# Nanobody variants against the FAD-binding domain of an Arabidopsis oxidase homolog

An exposed tyrosine on a β-strand marks the site studied here, on the FAD-binding FR-type domain of probable respiratory burst oxidase homolog protein I from Arabidopsis thaliana. A histidine and several basic side chains share this surface.

Target sequence: SRLYTVEICKVVIYPGNVVVLRMSKPTSFDYKSGQYVFVQCPSVSKFEWHPFSITSSPGDDYLSIHIRQRGDWTEGIKKAFSVVCHAPEAGKSGLLRADVPNQRSFPELLIDGPYGAPAQD

Starting nanobody: QVQLQESGGGLVQPGGSLRLSCAASGFYSSYYEMSWVRQAPGEGREWVSTIYPGTGQTYYADSVKGRFTIARDNVKNTLYLLMDSLKSDDTAVYYCAREDGSPSFQEYWGQGTQVTVSS

Co-folded model of the target and the binder:
Amino acid sequence: SRLYTVEICKVVIYPGNVVVLRMSKPTSFDYKSGQYVFVQCPSVSKFEWHPFSITSSPGDDYLSIHIRQRGDWTEGIKKAFSVVCHAPEAGKSGLLRADVPNQRSFPELLIDGPYGAPAQD
Amino acid sequence: QVQLQESGGGLVQPGGSLRLSCAASGFYSSYYEMSWVRQAPGEGREWVSTIYPGTGQTYYADSVKGRFTIARDNVKNTLYLLMDSLKSDDTAVYYCAREDGSPSFQEYWGQGTQVTVSS
Repeated sequence: SRLYTVEICKVVIYPGNVVVLRMSKPTSFDYKSGQYVFVQCPSVSKFEWHPFSITSSPGDDYLSIHIRQRGDWTEGIKKAFSVVCHAPEAGKSGLLRADVPNQRSFPELLIDGPYGAPAQD
Repeated sequence: QVQLQESGGGLVQPGGSLRLSCAASGFYSSYYEMSWVRQAPGEGREWVSTIYPGTGQTYYADSVKGRFTIARDNVKNTLYLLMDSLKSDDTAVYYCAREDGSPSFQEYWGQGTQVTVSS
């Protein structure tokens, strides 16, 4: 396992307080289905690391995680990423979402991993 | 070539139920984020529900949570929306959509199926 700073590519915030993040996969990052990462978001907390399952497939050129609000840290995550999302517009799917951070920078994320036993197939 | 075809819409009374289907061809729907989106007359599109590949994690709009269920049949390559306790506010054309998985939000849409909830 290793420490990586990742670039956020896409954010979706679902009702029910779930933030879905898609990030660039570091070239040396190798994982199996069912593994997880620890995540730190310095703008929310300089010290806390929280585990999340990797929801992308190992062959994808990106990583994704789904962050459910369960406490103060995950609420901070939702708030930090909500600020960079676009409001729903006519002709769009109606979700709060953002891709390509060419207007404002996304909050910085650090990941540490992978950890855990691979899922069977 | 990617094609999506919705069916199963119709006229139903308030409190009724319907099952919508979305037949996928040209790709395996189990590999993609698949969504239902609806559009009432004169309004913009409203996201209804999404199902993710792999774990099959599902999400719902607050307006439908507890009443609608998204499901996928990988053998038939078909997406479903099971709608219960229908209300007049659910009247709309329902579309299924596939996100392409690229860094940008690219979606493929079907032609839609009309659901009308009226007494």

All structures and binding effects described here are computed, not measured. Numbering is sequential along each chain and follows no antibody scheme. Every mutation is in the nanobody, and each design is built on and compared with the template, the best sequence so far.

## 1. Positions 52 and 101

Mutating tyrosine 52 to glycine and glycine 101 to arginine is predicted to diminish binding greatly. In the template, Tyr52 of CDR2 lies against target Tyr14 and His66 and hydrogen bonds to the former, while the Gly101 backbone in CDR3 bonds to target Arg22. The variant cannot be placed reliably; either the missing ring or a positive charge beside Arg22 could be responsible.

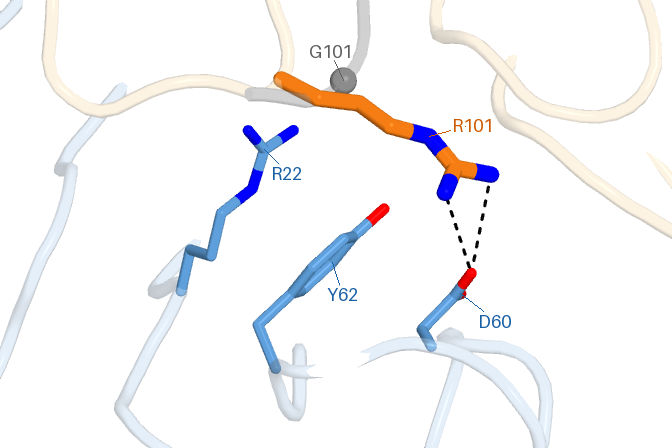
Glycine 101 (gray) to arginine (orange), with target Arg22, Asp60 and Tyr62 in blue. Only one of the repeated predictions is pictured each time, with dashes for its possible hydrogen bonds; the discussion ignores those that don't recur across predictions.

## 2. Positions 57 and 99

With glutamine 57 to glutamate and glutamate 99 to tyrosine, the design comes out behind in the prediction. Template Gln57 only grazes target His66, whereas Glu99 in CDR3 forms a salt bridge with target Lys10. Losing that charge pair is a plausible cause, though the new arrangement is uncertain.

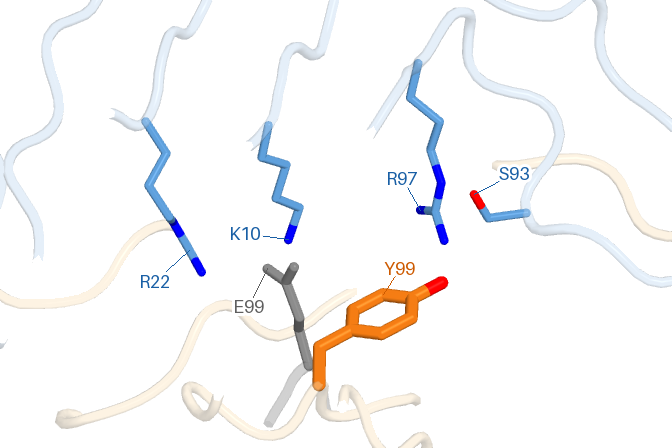
Glutamate 99 to tyrosine, overlaid on the template pose near target Lys10, Arg22 and Arg97.

## 3. Position 102

Serine 102 to alanine leaves predicted binding about level. This CDR3 residue trades a glancing contact with target Arg22 for packing against target Cys9, while binder Phe105 loses contact with target Lys10. The changes may offset each other, and the template is retained.

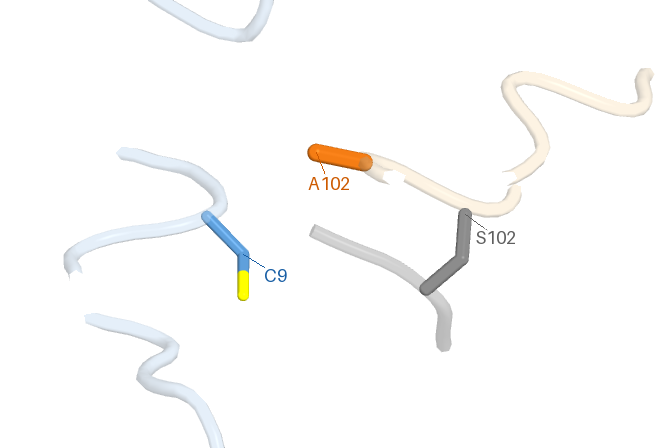
Serine 102 to alanine beside target Cys9, with the template overlaid on the new pose.

## 4. Positions 59 and 105

A design carrying tyrosine 59 to histidine and phenylalanine 105 to tyrosine is expected to be a much weaker binder. Template Tyr59 in CDR2 rests against target Tyr14, Val18 and His66, hydrogen bonding to the histidine, and Phe105 in CDR3 meets target Lys10 and Asp99. A smaller ring at 59 may cover its patch poorly, but no dependable model shows this.

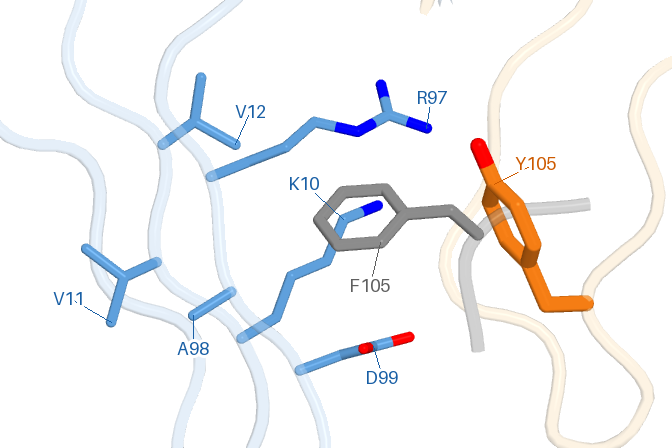
Phenylalanine 105 to tyrosine, overlaid on the template pose near target Lys10, Val12 and Asp99.

## 5. Positions 52 and 105

Combining tyrosine 52 to serine with phenylalanine 105 to tyrosine is predicted to diminish binding. Serine keeps a hydroxyl but is probably too short to replace the ring against target Tyr14 and His66. The new contacts are unresolved at both positions.

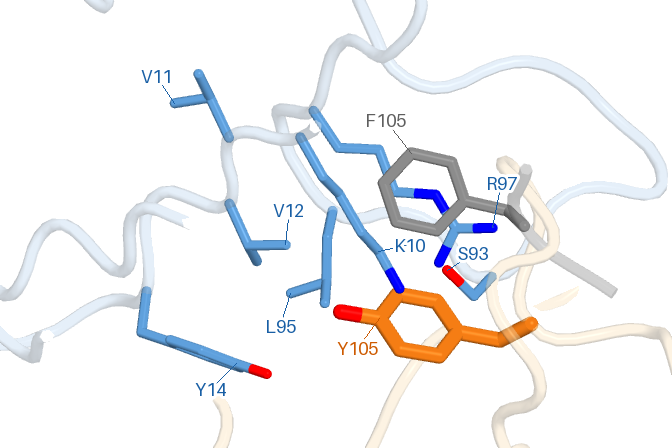
Phenylalanine 105 to tyrosine, overlaid on the template pose near target Lys10, Val12 and Arg97.

## 6. Positions 52 and 105

Tyrosine 52 to arginine with phenylalanine 105 to valine comes out far behind in the prediction. The binder gives up aromatic packing both at target Tyr14 and His66 and at target Lys10 and Asp99, and no clear binding mode emerges. Neither a flexible cation nor a short branched group is likely to reproduce a flat ring's fit.

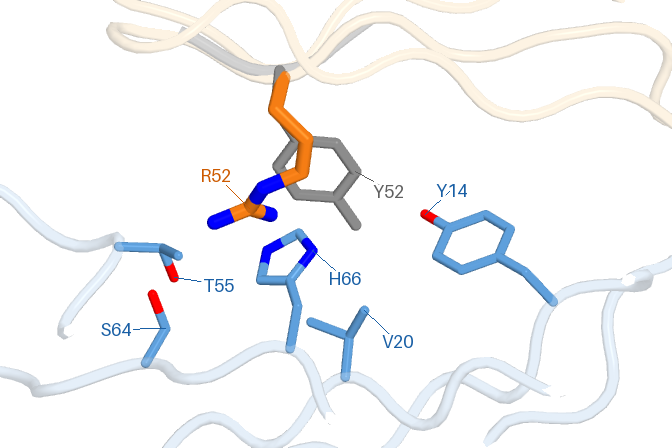
Tyrosine 52 to arginine, overlaid on the template pose near target Tyr14, Val20 and His66.

## 7. Positions 52 and 101

Changing tyrosine 52 to methionine and glycine 101 to proline is expected to give a weaker binder. Methionine offers no ring to target Tyr14, and proline restricts the backbone that bonds to target Arg22. Either could matter, and the modelled complex is too uncertain to distinguish them.

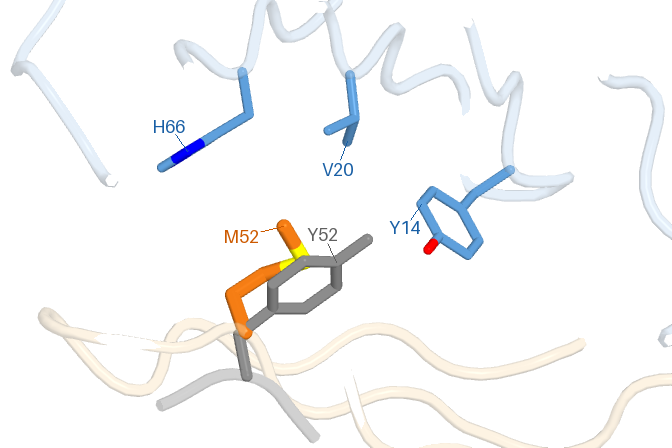
Tyrosine 52 to methionine, with target Tyr14, Val20 and His66.

## 8. Positions 33 and 59

Together, glutamate 33 to asparagine and tyrosine 59 to arginine are predicted to diminish binding sharply. Template Glu33 in CDR1 forms a salt bridge with target Arg22, which neutral asparagine cannot do. Arginine at 59 replaces the ring beside target Tyr14 and Val18 with a cation. The variant's position is unclear, but a shift toward positive charge probably suits this basic site poorly.

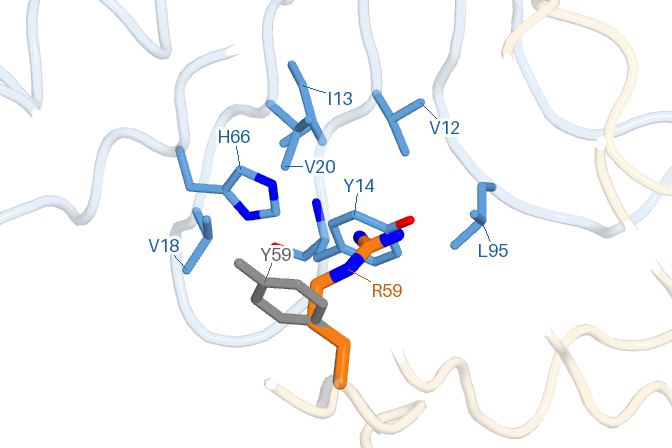
Tyrosine 59 to arginine, overlaid on the template pose near target Tyr14, Val18 and His66.

## 9. Position 105

Alone, phenylalanine 105 to tyrosine comes out about even in the prediction and is not kept. Packing against target Lys10 and Asp99 dwindles to a light touch on Asp99, yet the added hydroxyl seems tolerated. This points to the mutations at 59 and 52 as the main liabilities in designs 4 and 5.

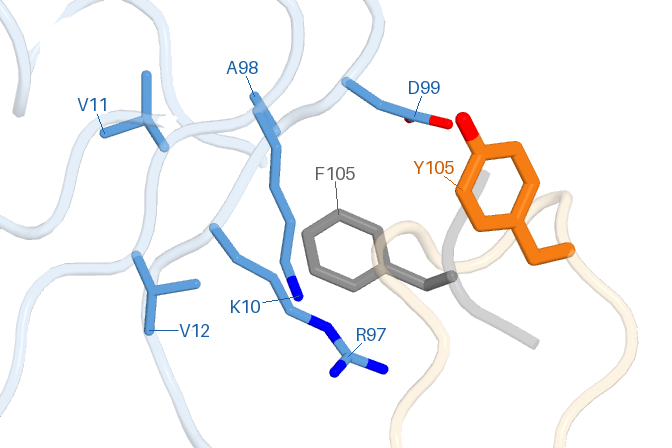
Phenylalanine 105 to tyrosine, with target Lys10, Val12, Arg97 and Asp99.

## 10. Position 52

Tyrosine 52 to methionine by itself is expected to make a weaker binder. No reliable arrangement replaces the ring's contacts with target Tyr14 and His66, suggesting that hydrophobicity alone is insufficient here. This mutation could account for the result of design 7 without the proline.

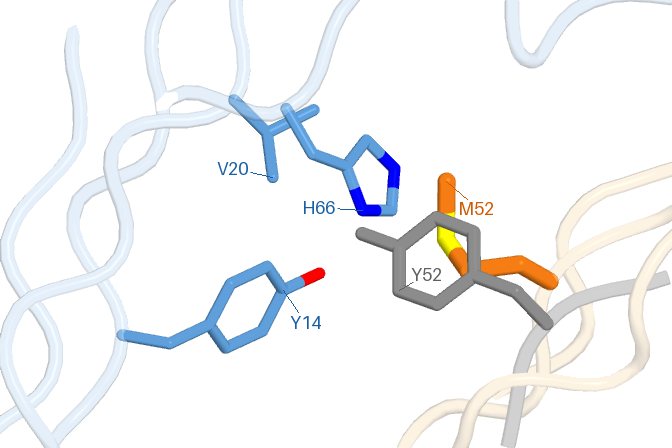
Tyrosine 52 to methionine beside target Tyr14, Val20 and His66.

## 11. Positions 29 and 102

Serine 29 to phenylalanine with serine 102 to glycine is predicted to boost binding, and both enter the template. Residue 29 in CDR1 has no persistent target contact before or after. Residue 102 shifts from grazing target Arg22 to grazing target Asp61 and Tyr62, while binder framework residues Trp47 and Ala61 gain packing against target Ser93. Glycine may let CDR3 settle more easily, although neither mutation is tested alone.

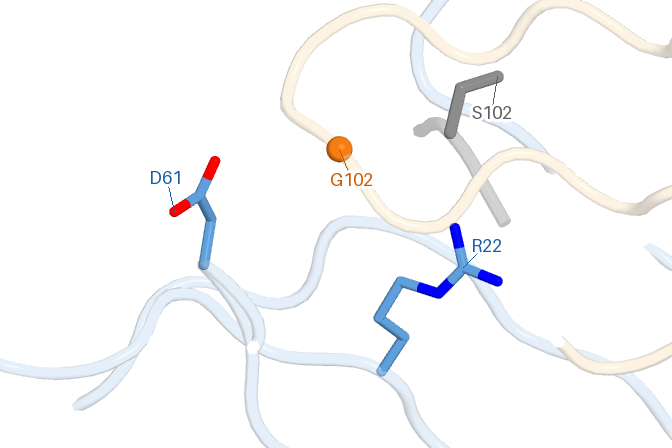
Serine 102 to glycine, with target Arg22 and Asp61.

## 12. Positions 59 and 99

The design with tyrosine 59 to arginine and glutamate 99 to serine falls far behind the new template in the prediction. It lacks both the ring facing target Tyr14, Val18 and His66 and the carboxylate paired with target Lys10. Its placement is doubtful, and as in design 8, lost packing and a more positive charge may both contribute.

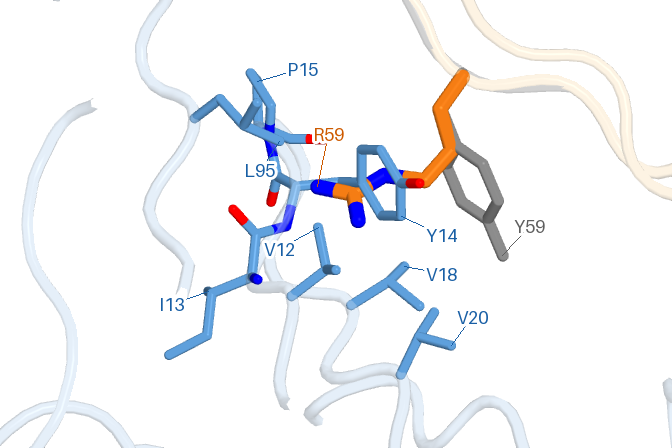
Tyrosine 59 to arginine, overlaid on the template pose near target Tyr14, Pro15 and Val18.

## 13. Positions 57 and 59

Pairing glutamine 57 to glycine with tyrosine 59 to valine is expected to yield a much weaker binder. Template Gln57 only brushes target Thr55 and His66, so the likelier cause is that valine cannot match the reach or hydrogen bond of Tyr59. No trustworthy model confirms this, and glycine might also loosen CDR2.

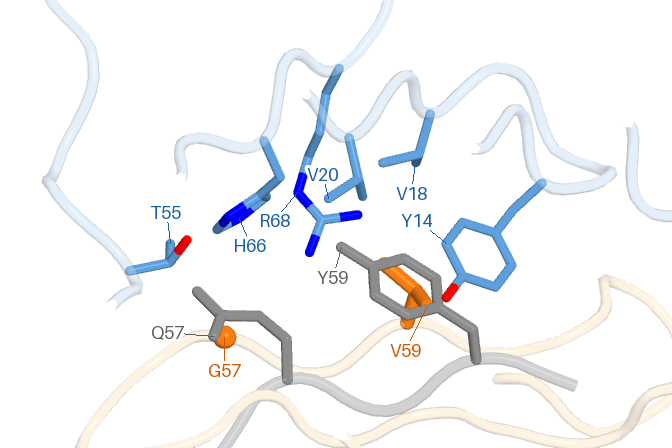
Tyrosine 59 to valine and glutamine 57 to glycine, with target Tyr14, Val18, Thr55 and His66.

## 14. Position 50

Threonine 50 to glutamate is predicted to diminish binding severely. Binder Thr50 in CDR2 makes only marginal contact with target Tyr14, and the variant has no well-defined binding mode. A longer, charged side chain may crowd the neighboring rings or become buried without a partner.

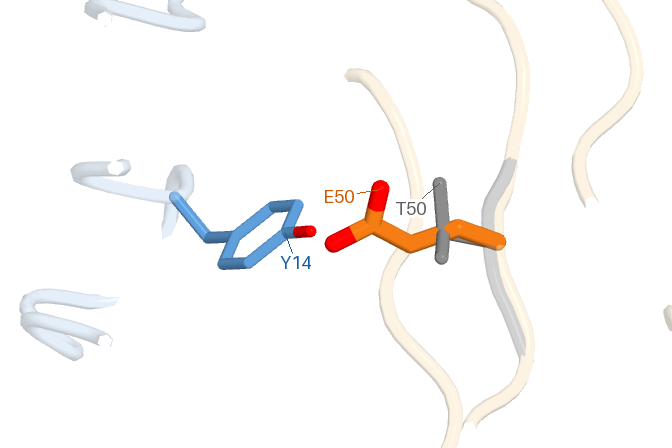
Threonine 50 to glutamate, overlaid on the template pose beside target Tyr14.

## 15. Positions 52 and 107

With tyrosine 52 to phenylalanine and glutamate 107 to tyrosine, the design comes out ahead in the prediction and becomes the template. Binder Phe52 stays against target Tyr14 and His66 but gives up the hydrogen bond and a contact with target Val20, so the ring appears to matter more than the hydroxyl. In CDR3, Tyr107 replaces a salt bridge to target Arg97 with a hydrogen bond.

Elsewhere in that loop, Glu99 gains a salt bridge to target Arg22 as the Asp100 backbone releases it, and the Gly102 and Ser104 backbones bond to target Lys10. The gain cannot be assigned to either mutation alone.

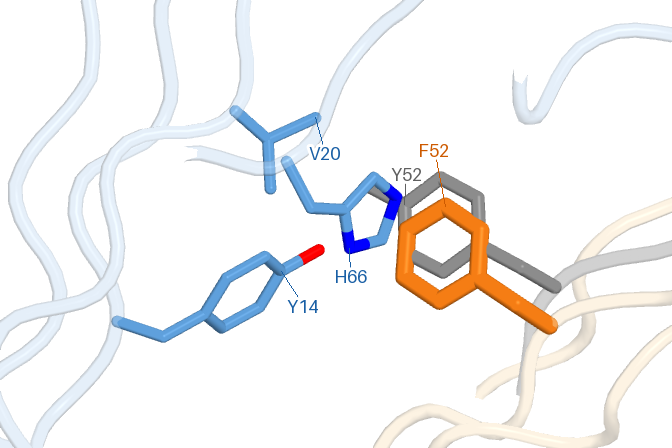
Tyrosine 52 to phenylalanine, with target Tyr14, Val20 and His66.

## 16. Position 31

Tyrosine 31 to glutamate is expected to give a stronger binder and is carried forward. The CDR1 tyrosine skims target Ser57, whereas glutamate makes no lasting contact, so the contacts do not explain the result. Long-range attraction to the basic site is one possibility.

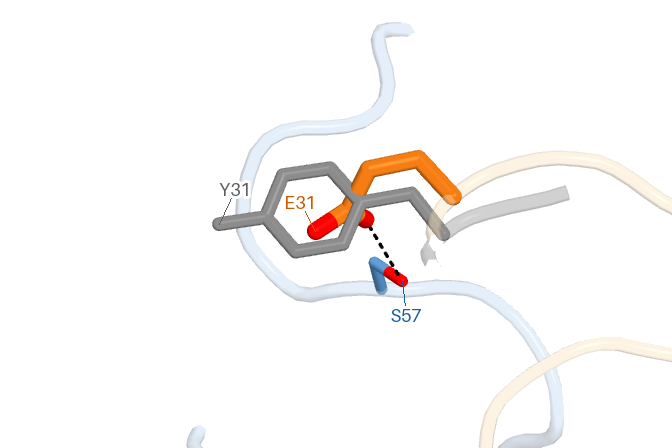
Tyrosine 31 to glutamate, with target Ser57.

## 17. Position 107

Mutating tyrosine 107 to asparagine puts the design far behind in the prediction. Asparagine, probably too short, loses the hydrogen bond to target Arg97. Binder Glu99 also loses its packing against target Lys10 and its bridge to target Arg22, and the Phe105 backbone releases target Asp99. Although binder Asp100 regains its backbone bond to Arg22, the losses suggest that Tyr107 helps position CDR3.

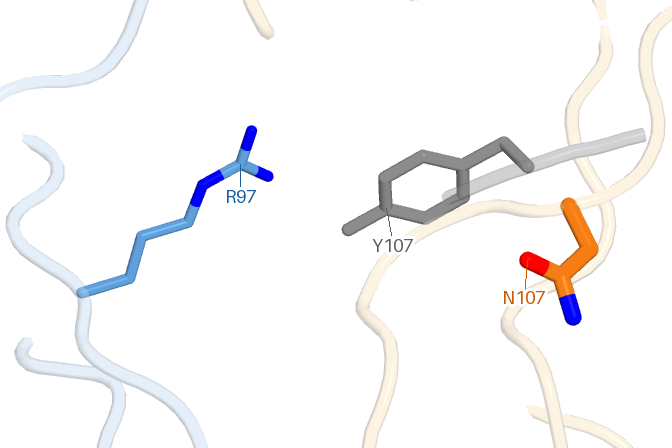
Tyrosine 107 to asparagine, with target Arg97.

## 18. Positions 31 and 106

Glutamate 31 to tyrosine plus glutamine 106 to glycine is predicted to diminish binding. Neither position holds a stable target contact before or after, leaving no direct explanation. Reversing design 16 may be enough, and the effect of glycine in CDR3 is not isolated.

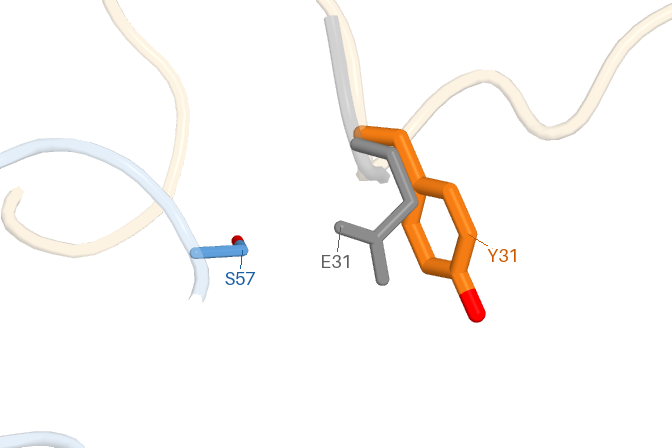
Glutamate 31 to tyrosine, with target Ser57.

## 19. Positions 104 and 105

A design with serine 104 to glutamine and phenylalanine 105 to glutamine is expected to be a far weaker binder. Template Phe105 now nestles among target Lys10, Val12, Arg97, Ala98 and Asp99, with a backbone bond to Asp99; glutamine keeps only packing against Asp99. The backbone bonds from binder residues 102 and 104 to target Lys10 disappear, as does the Glu99 bridge to target Arg22. Removing the ring plausibly unseats the loop, though the mutation at 104 may contribute.

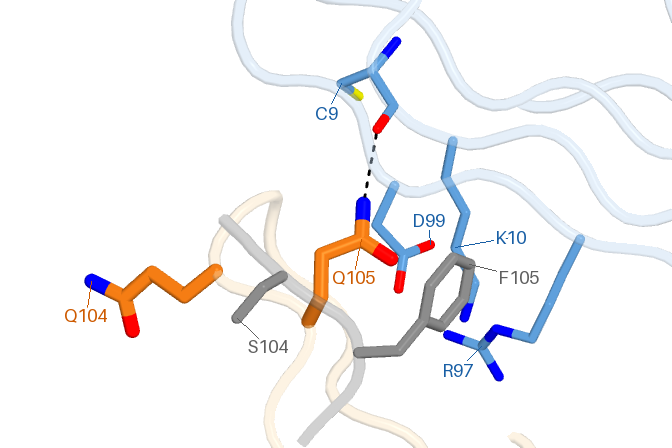
Phenylalanine 105 to glutamine and serine 104 to glutamine near target Lys10, Arg97 and Asp99, with the template overlaid on the new pose.

## What the predictions favor

Design 16 is the best overall and comes out far ahead of the start in the prediction, with a confidently modelled interface. It differs from the start by Phe29, Glu31, Phe52, Gly102 and Tyr107.

Final sequence: QVQLQESGGGLVQPGGSLRLSCAASGFYFSEYEMSWVRQAPGEGREWVSTIFPGTGQTYYADSVKGRFTIARDNVKNTLYLLMDSLKSDDTAVYYCAREDGGPSFQYYWGQGTQVTVSS

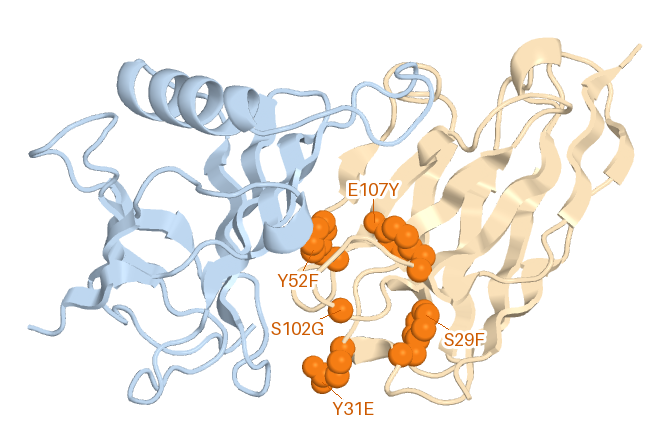
The final complex, with the target in pale blue, the binder in pale orange and side chains that differ from the start as orange spheres.

The predictions favor a binder that surrounds target Tyr14 with aromatic rings: phenylalanine or tyrosine at 52 and tyrosine at 59, both also meeting target His66, alongside framework Trp47, which is never varied. Glutamates at 33 and 99 complement target Arg22 and Lys10, although they are replaced only in paired mutations. In CDR3, the preferred residues are an aromatic at 105 and a tyrosine at 107 that reaches target Arg97. Glutamate at 31 and the pairing of Phe29 with Gly102 are also favored, for less certain reasons.

The same predictions argue against non-aromatic residues at 52 or 105, replacing Tyr59, glutamate in place of the small Thr50, a short amide at 107, and combinations that remove acids or add arginine opposite this basic surface.